User: The target is the phage terminase small subunit from Mycobacteriaceae.

Target sequence: MKKSPMPPKLGESGRALWRQVAEEFAIDEHERLVLVRACRTLDLIDQLQAVVDREGLIAESSQGSRAHPALTEMRQQQLVLVRLLKTLRLEFGEQQQAKPTTLRSVGA

Starting minibinder: PRPDGRLMSPAPVAALARIFRRELDLRRRNGDPPDAVRGLREAVELVERDDPDAWDALERVLAQ

Modelled complex:
């Protein structure tokens, strides 16, 4: 089985996720795009965490103290990640066949 | 390969659980309500055990 090439510029976490999926499953182009997005989202979360670790939970501004914007973005990206992973699980689970660009090619 | 759709390897699950364990710590430091913190902890524990309900549970908690 031929493995899909790993996309460039993945961090440690993105590379680990890529290997687990791409080495275990034959993936089509749509699944690959979802996986690439998941891997990059995982790395983005790590980058946002590093910002919070460096700058703390509270950001100062001329408008006063607020929760750091990276916290809000990280939480949004965590939800995105979970949804992308759920999409991949459904495509590799007991559900049928590759999904075409259009609605279900197998069912009417 | 896992026909049931589960993630196959503990290493990728551990990396994913680490992110949500960090979020749990942040919510505790932020003083979030104990019930909300408990909900996230329970969802993270499901991820760590590769529970088939883990991702639905985690999505529900994170969407709140």
């Amino acid at each position: 089985m031929k493995k899909s090439p790993m996309p460039p510029k993945l961090g440690e976490s993105g590379r680990a996720l890529w290997r687990q999926v791409a080495e275990e499953f034959a993936i089509d182009e749509h699944e690959r795009l979802v996986l690439v997005r998941a891997c990059r989202t995982l790395d983005l979360i790590d980058q946002l965490q590093a910002v919070v670790d460096r700058e703390g939970l509270i950001a100062e501004s001329s408008q006063g103290s607020r929760a750091h914007p990276a916290l809000t973005e990280m939480r949004q990206q965590q939800l995105v990640l979970v949804r992308l992973l759920k999409t991949l699980r459904l495509e590799f689970g007991e559900q049928q066949q590759a999904k075409p660009t259009t609605l279900r090619s197998v069912g009417a | 390969p896992r026909p049931d759709g589960r993630l196959m390897s503990p290493a990728p699950v551990a990396a994913l659980a680490r992110i949500f364990r960090r979020e749990l710590d942040l919510r505790r430091r932020n003083g979030d309500p104990p019930d909300a913190v408990r909900g996230l902890r329970e969802a993270v524990e499901l991820v760590e055990r590769d529970d088939p309900d883990a991702w639905d549970a985690l999505e529900r908690v994170l969407a709140q």

Model: All structures and binding outcomes here are computational predictions, and none has been measured.

User: The first step is D32->E/E59->D on the binder. Its loop residue D32 grazes target R75, while E59, in helix 3, lies against target L79 and R83 and forms salt bridges with R83 and K86. What happens?

Model: Predicted affinity is higher, so this becomes the incumbent. E32 has no lasting contact, and the shorter D59 keeps only the K86 bridge. Binder A11, P12 and A15 gain contacts with target Q20, L17 and L42, which may help, though neither mutation clearly explains the gain.

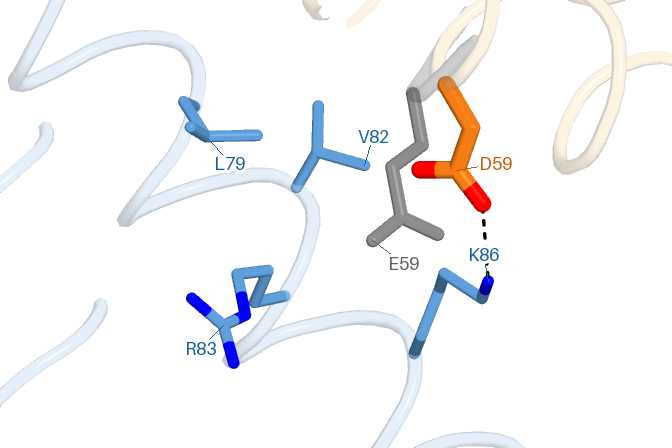
E59->D near target L79, V82, R83 and K86, with the old side chain gray, the new one orange and target residues blue. Only one of the repeated predictions is pictured each time, with dashes for its possible hydrogen bonds; only those that persist from model to model count as bonds in the text.

User: What about I19->L/L26->I, both in helix 1? I19 rests against target L42, I45 and Q78, and L26 against target L57.

Model: Predicted affinity is much lower. I26 still reaches L57, but L19 loses L42, the binder shifts, and its R18 stops hydrogen bonding to target S13. Moving a side-chain branch may be enough to disturb the helix's fit.

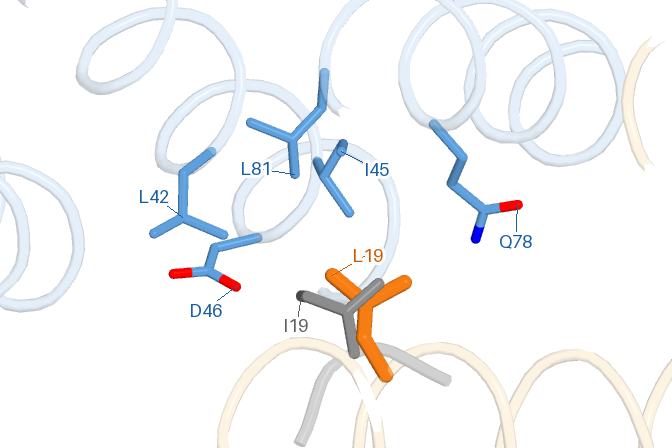
I19->L with target L42, I45, D46, Q78 and L81.

User: And F20->L/P52->D? F20, in helix 1, contacts target Q78 and V82, while loop residue P52 brushes target R89.

Model: The pair gives far lower predicted affinity. D52 still brushes R89, but L20 only skims V82 and the binder moves. Leucine probably underfills the ring's space, although the loop mutation may contribute.

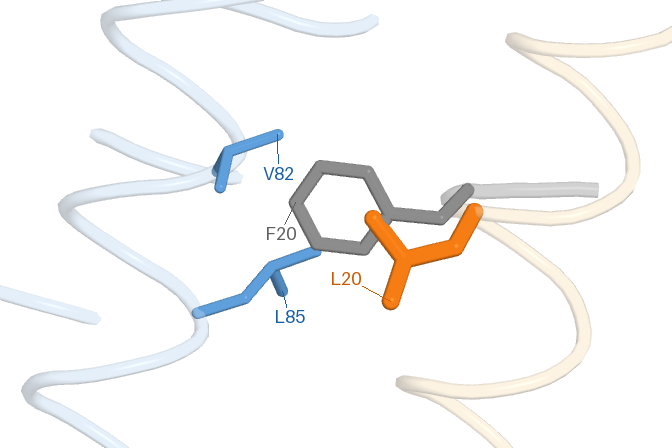
F20->L by target V82 and L85, with the old binder overlaid on the new pose.

User: Next is R18->L/L26->I. R18, in helix 1, hydrogen bonds to target S13 and pairs with D46; L26 touches target L57.

Model: Predicted affinity ends up much lower. L18 cannot make those polar contacts, and I26 leaves L57 for faint contact with target I45, Q49 and M74 as the binder shifts. Either change could be responsible.

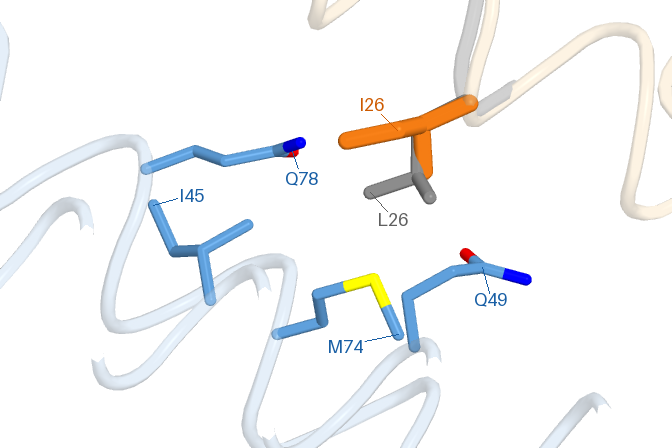
L26->I among target I45, Q49, M74 and Q78, with the old binder overlaid on the new pose.

User: How does P1->K/L26->E fare? Terminal P1 has no stable contact, and L26 sits against target L57.

Model: It has lower predicted affinity. In a shifted pose, K1 grazes target A26. E26 keeps L57 and hydrogen bonds to target Q49, but lies near the negative D53, where repulsion may outweigh the new bond.

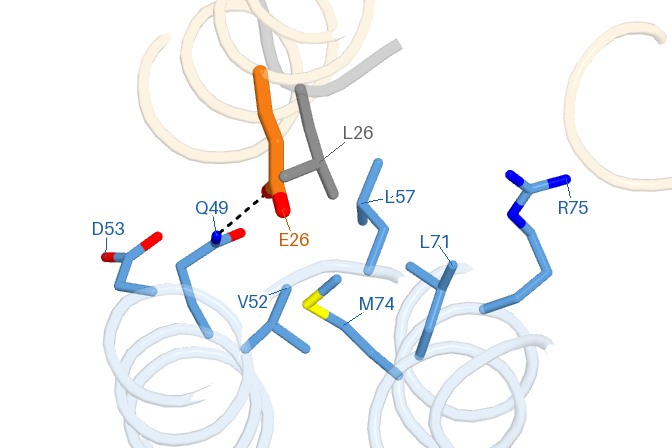
E26 replacing L26 near target Q49, V52, D53 and L57.

User: Then L26->Y/D59->S, changing the residues that touch target L57 and pair with target K86?

Model: Predicted affinity is lower by a wide margin. Y26 meets target V52 instead of L57, and S59 loses the salt bridge, just skimming target L79 and V82. Both a displaced hydrophobic contact and the missing charge plausibly matter.

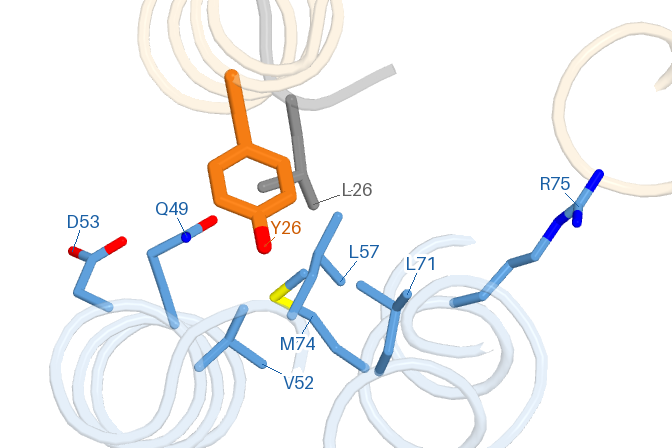
L26->Y near target Q49, V52, D53 and L57.

User: What does R6->L/W55->F do? R6, in the opening loop, has no lasting contact. W55, in helix 3, lies against target V82, L85, K86 and R89.

Model: Predicted affinity is higher, and both mutations join the incumbent. F55 keeps the same partners, so the smaller ring seems sufficient, while L6 grazes target Q96. Binder E32 gains a salt bridge to target R75, and D59 trades its K86 bridge for contact with L79. The credit cannot be divided.

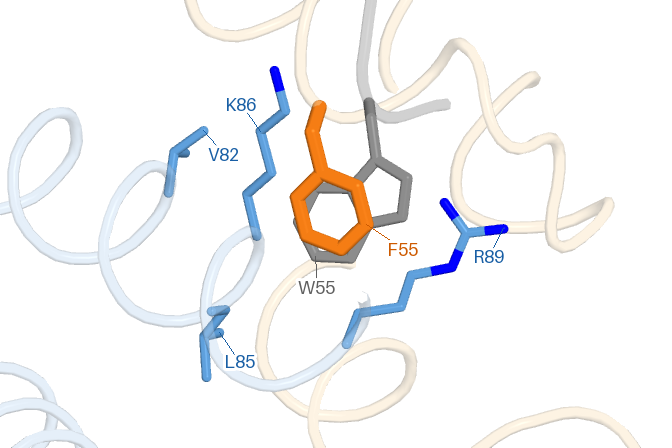
W55->F against target V82, L85, K86 and R89.

User: Now L6->D/E23->K. L6 brushes target Q96. E23, in helix 1, contacts target R75 and Q78, with a salt bridge to the former and a hydrogen bond to the latter.

Model: Far lower predicted affinity comes with a different binding pose. D6 makes no stable contact, and K23 now engages target S13 and D46. A positive charge beside R75 probably disfavors the earlier arrangement.

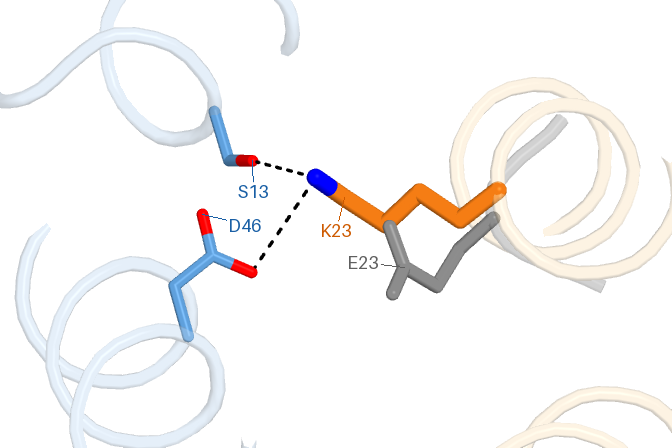
E23->K with target S13 and D46, the old binder overlaid on the new pose.

User: And L16->A/P52->E? L16, in helix 1, touches target L85, and the backbone of P52 hydrogen bonds to target R89.

Model: Predicted affinity is about the same, and the incumbent stays. A16 hardly reaches L85 and E52 has no lasting contact, suggesting that neither original interaction is essential.

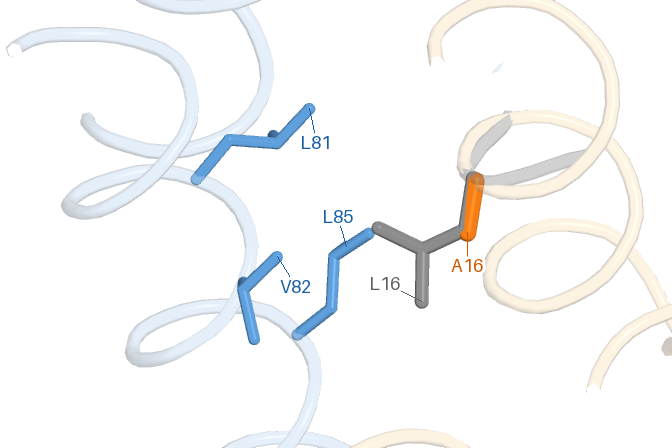
L16->A near target L81, V82 and L85.

User: What about L6->R/L62->F? L6 brushes target Q96, and L62, in helix 3, rests against target Q78 and L79.

Model: This leaves predicted affinity much lower. The restored R6 has no stable partner. F62 keeps both neighbors, but the binder shifts and its R18 and R22 lose bonds to target D46 and Q49. The ring may be too bulky, though the reversion could also cost something.

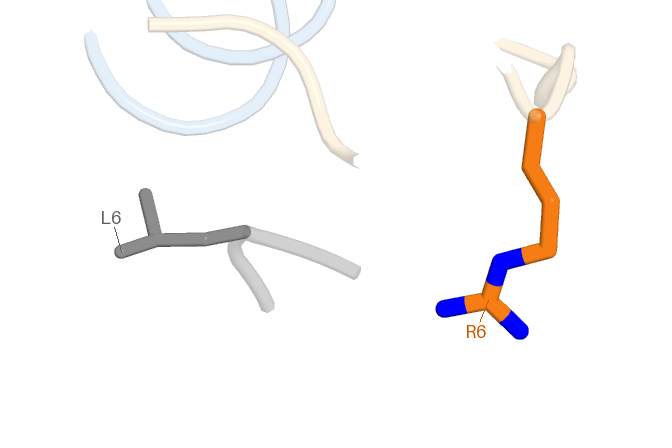
L6->R, with the old binder overlaid on the new pose and no target residue close enough to draw.

User: Next, P52->R/L62->V, altering the residue whose backbone bonds to target R89 and the one against target Q78 and L79.

Model: Predicted affinity is essentially unchanged, so neither is kept. R52 has no lasting contact. V62 retains L79, which binder A63 now also touches, so a smaller aliphatic side chain appears tolerable.

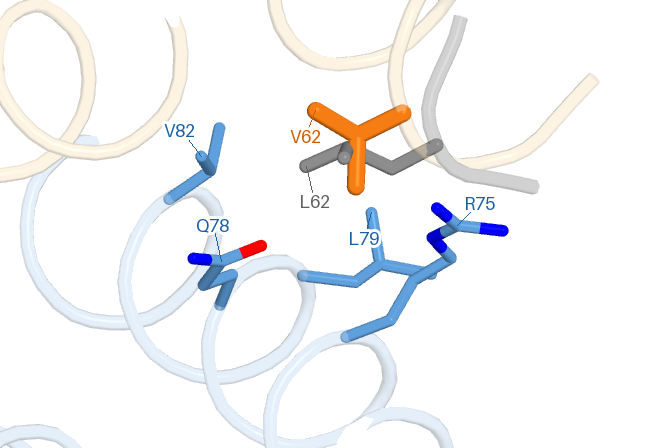
L62->V near target R75, Q78, L79 and V82.

User: How about E23->F/R27->W in helix 1? E23 bonds to target R75 and Q78, and R27 sits near the like charge of R75.

Model: Predicted affinity is higher, making this the incumbent. The binder shifts, with F23 nestling among target L42, I45, Q78 and L81, while W27 lies against R75 and hydrogen bonds to Q78. Hydrophobic burial and relief of repulsion probably outweigh the lost polar contacts, including those of binder R18.

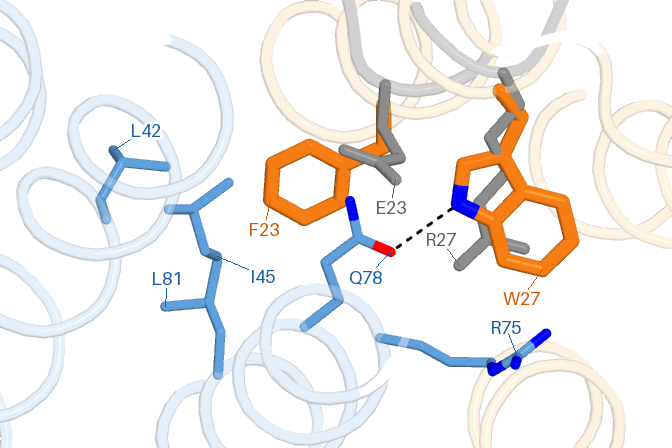
E23->F/R27->W with target L42, I45, R75, Q78 and L81, the old binder overlaid on the new pose.

User: And A15->Q/R41->E? A15, in helix 1, touches target Q20, while R41, in helix 2, has no stable contact.

Model: There is little change in predicted affinity, and the incumbent stands. Q15 still touches Q20 and E41 stays out of the interface, so both positions seem permissive.

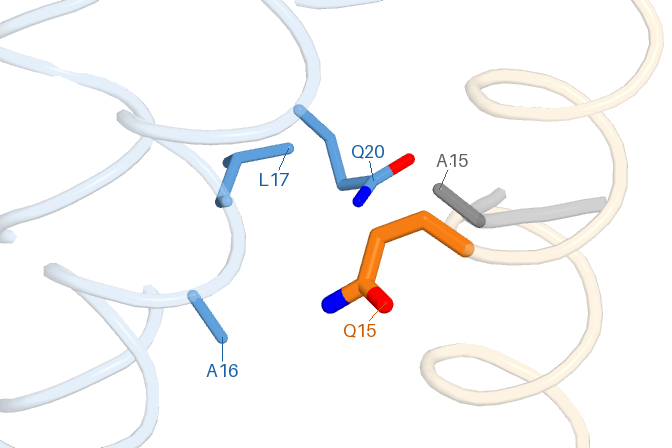
A15->Q beside target A16, L17 and Q20.

User: What follows from L58->K/L62->N in helix 3? Both leucines contact target V82, and L62 also meets Q78 and L79.

Model: Predicted affinity is far lower, and the binder cannot be placed reliably, leaving its contacts unknown. Charged and polar side chains probably suit the hydrophobic patch at L79 and V82 poorly.

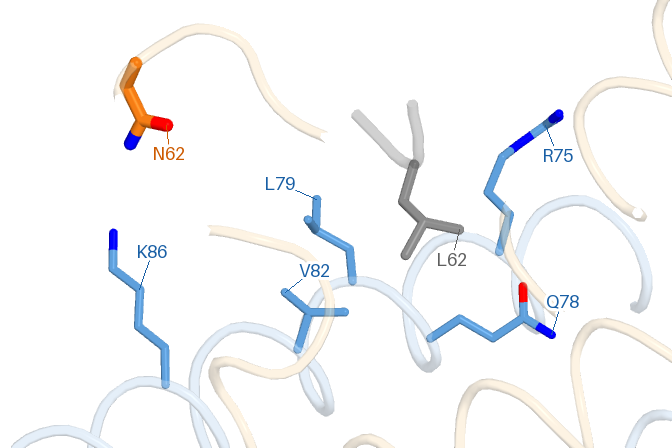
L62->N near target Q78, L79 and V82, with the variant overlaid on the earlier design's pose.

User: Now V13->I/D50->G. V13, in helix 1, has no lasting contact, and loop residue D50 forms a salt bridge with target R89.

Model: The result is higher predicted affinity and a new incumbent. In a shifted pose, I13 contacts target F92 and G50 grazes it. Binder L6 now meets target F25 and L90 and makes a backbone hydrogen bond with R89. Together, the mutations may make room for the target's F92 loop and help hold it.

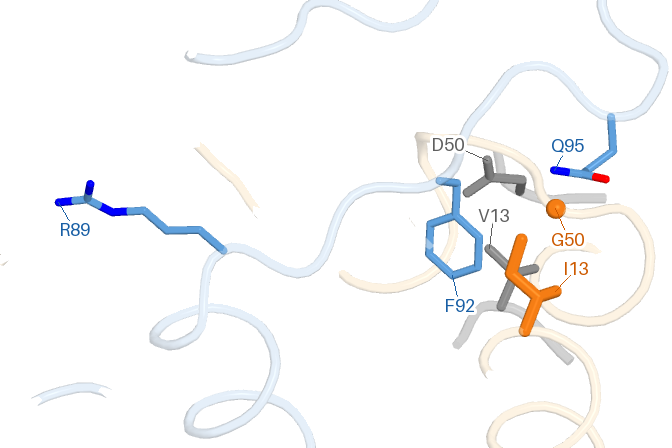
V13->I/D50->G with target R89, F92 and Q95.

User: Then R29->Y/G50->D? R29, in helix 1, pairs with target D53, and G50 brushes target F92.

Model: Predicted affinity is much lower, with no trustworthy placement of the binder. Tyrosine cannot form the salt bridge, and the restored aspartate might crowd F92, but both explanations are tentative.

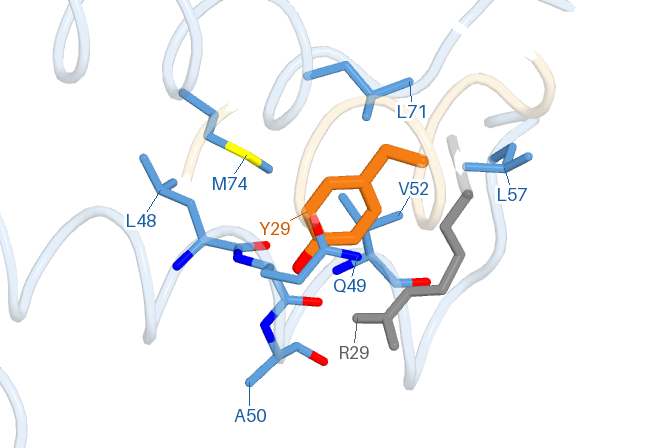
R29->Y near target Q49, V52 and L57, with the variant overlaid on the earlier design's pose.

User: What about D59->Y/L62->Y? D59 now forms salt bridges with target R83 and K86, and L62 contacts target Q78, L79 and V82.

Model: Predicted affinity is lower. Y62 keeps its neighbors and adds a hydrogen bond to Q78, but Y59 loses the bridges. Binder L6 and M8 also lose backbone bonds to the target loop at R89 and E91. Lost charge pairing and added bulk may both contribute.

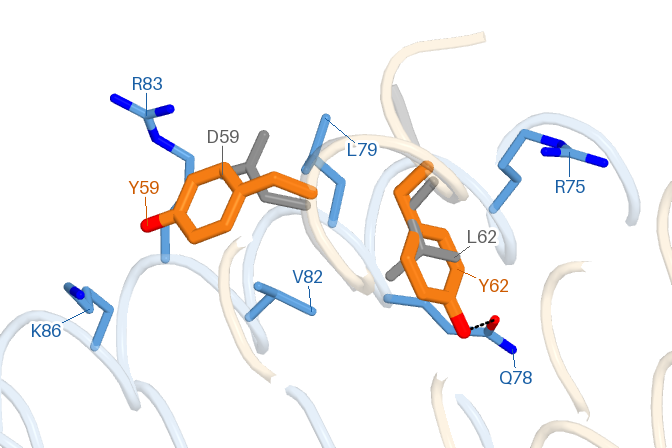
D59->Y/L62->Y with target Q78, L79, V82, R83 and K86.

User: And F23->Y/N30->L in helix 1? F23 sits among target L42, I45, Q78 and L81. N30 hydrogen bonds to target Q49 and touches L57 and L71.

Model: These give far lower predicted affinity. Y23 loses L42 and L81, while L30 keeps L57 and L71 but cannot bond to Q49. A hydroxyl probably fits the hydrophobic pocket poorly, though its effect is not separated from the lost bond.

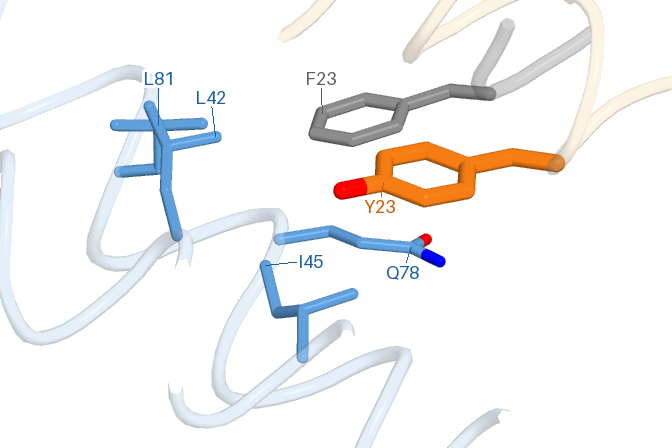
F23->Y among target L42, I45, Q78 and L81.

User: Which design is best overall?

Model: The incumbent carrying R6->L/V13->I/E23->F/R27->W/D32->E/D50->G/W55->F/E59->D has much higher predicted affinity than the start, with a confidently modelled interface.

Final sequence: PRPDGLLMSPAPIAALARIFRRFLDLWRRNGEPPDAVRGLREAVELVERGDPDAFDALDRVLAQ

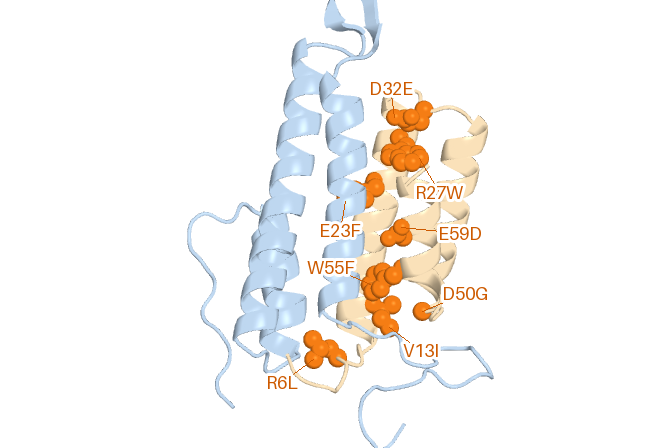
The final complex, with the target pale blue, the binder pale orange and side chains that differ from the start shown as orange spheres.

User: What does this target want from a binder?

Model: Since mutations came in pairs, individual preferences are inferences. The predictions favor a hydrophobic center on binder helix 1: I19 against target L42, F20 against L81, V82 and L85, F23 among L42, I45 and L81, and W27 beside R75. On helix 3, they favor F55 against target L85 and K86, with aliphatic side chains at 58 and 62 covering L79 and V82.

Around that center, they favor complementary polar groups: binder R22 and R29 facing target D46 and D53, N30 bonding to Q49, and an acid at 59 facing R83 and K86. The target loop from R89 to F92 appears to suit backbone pairing with binder L6 and M8, with I13 against F92 and a small residue at 50.

Binder positions 15, 16, 41 and 52 look comparatively tolerant. The predictions argue against shrinking F20, putting lysine or tyrosine at 23, replacing L26 with isoleucine, glutamate or tyrosine, placing aromatics at 62, or making 58 and 62 polar.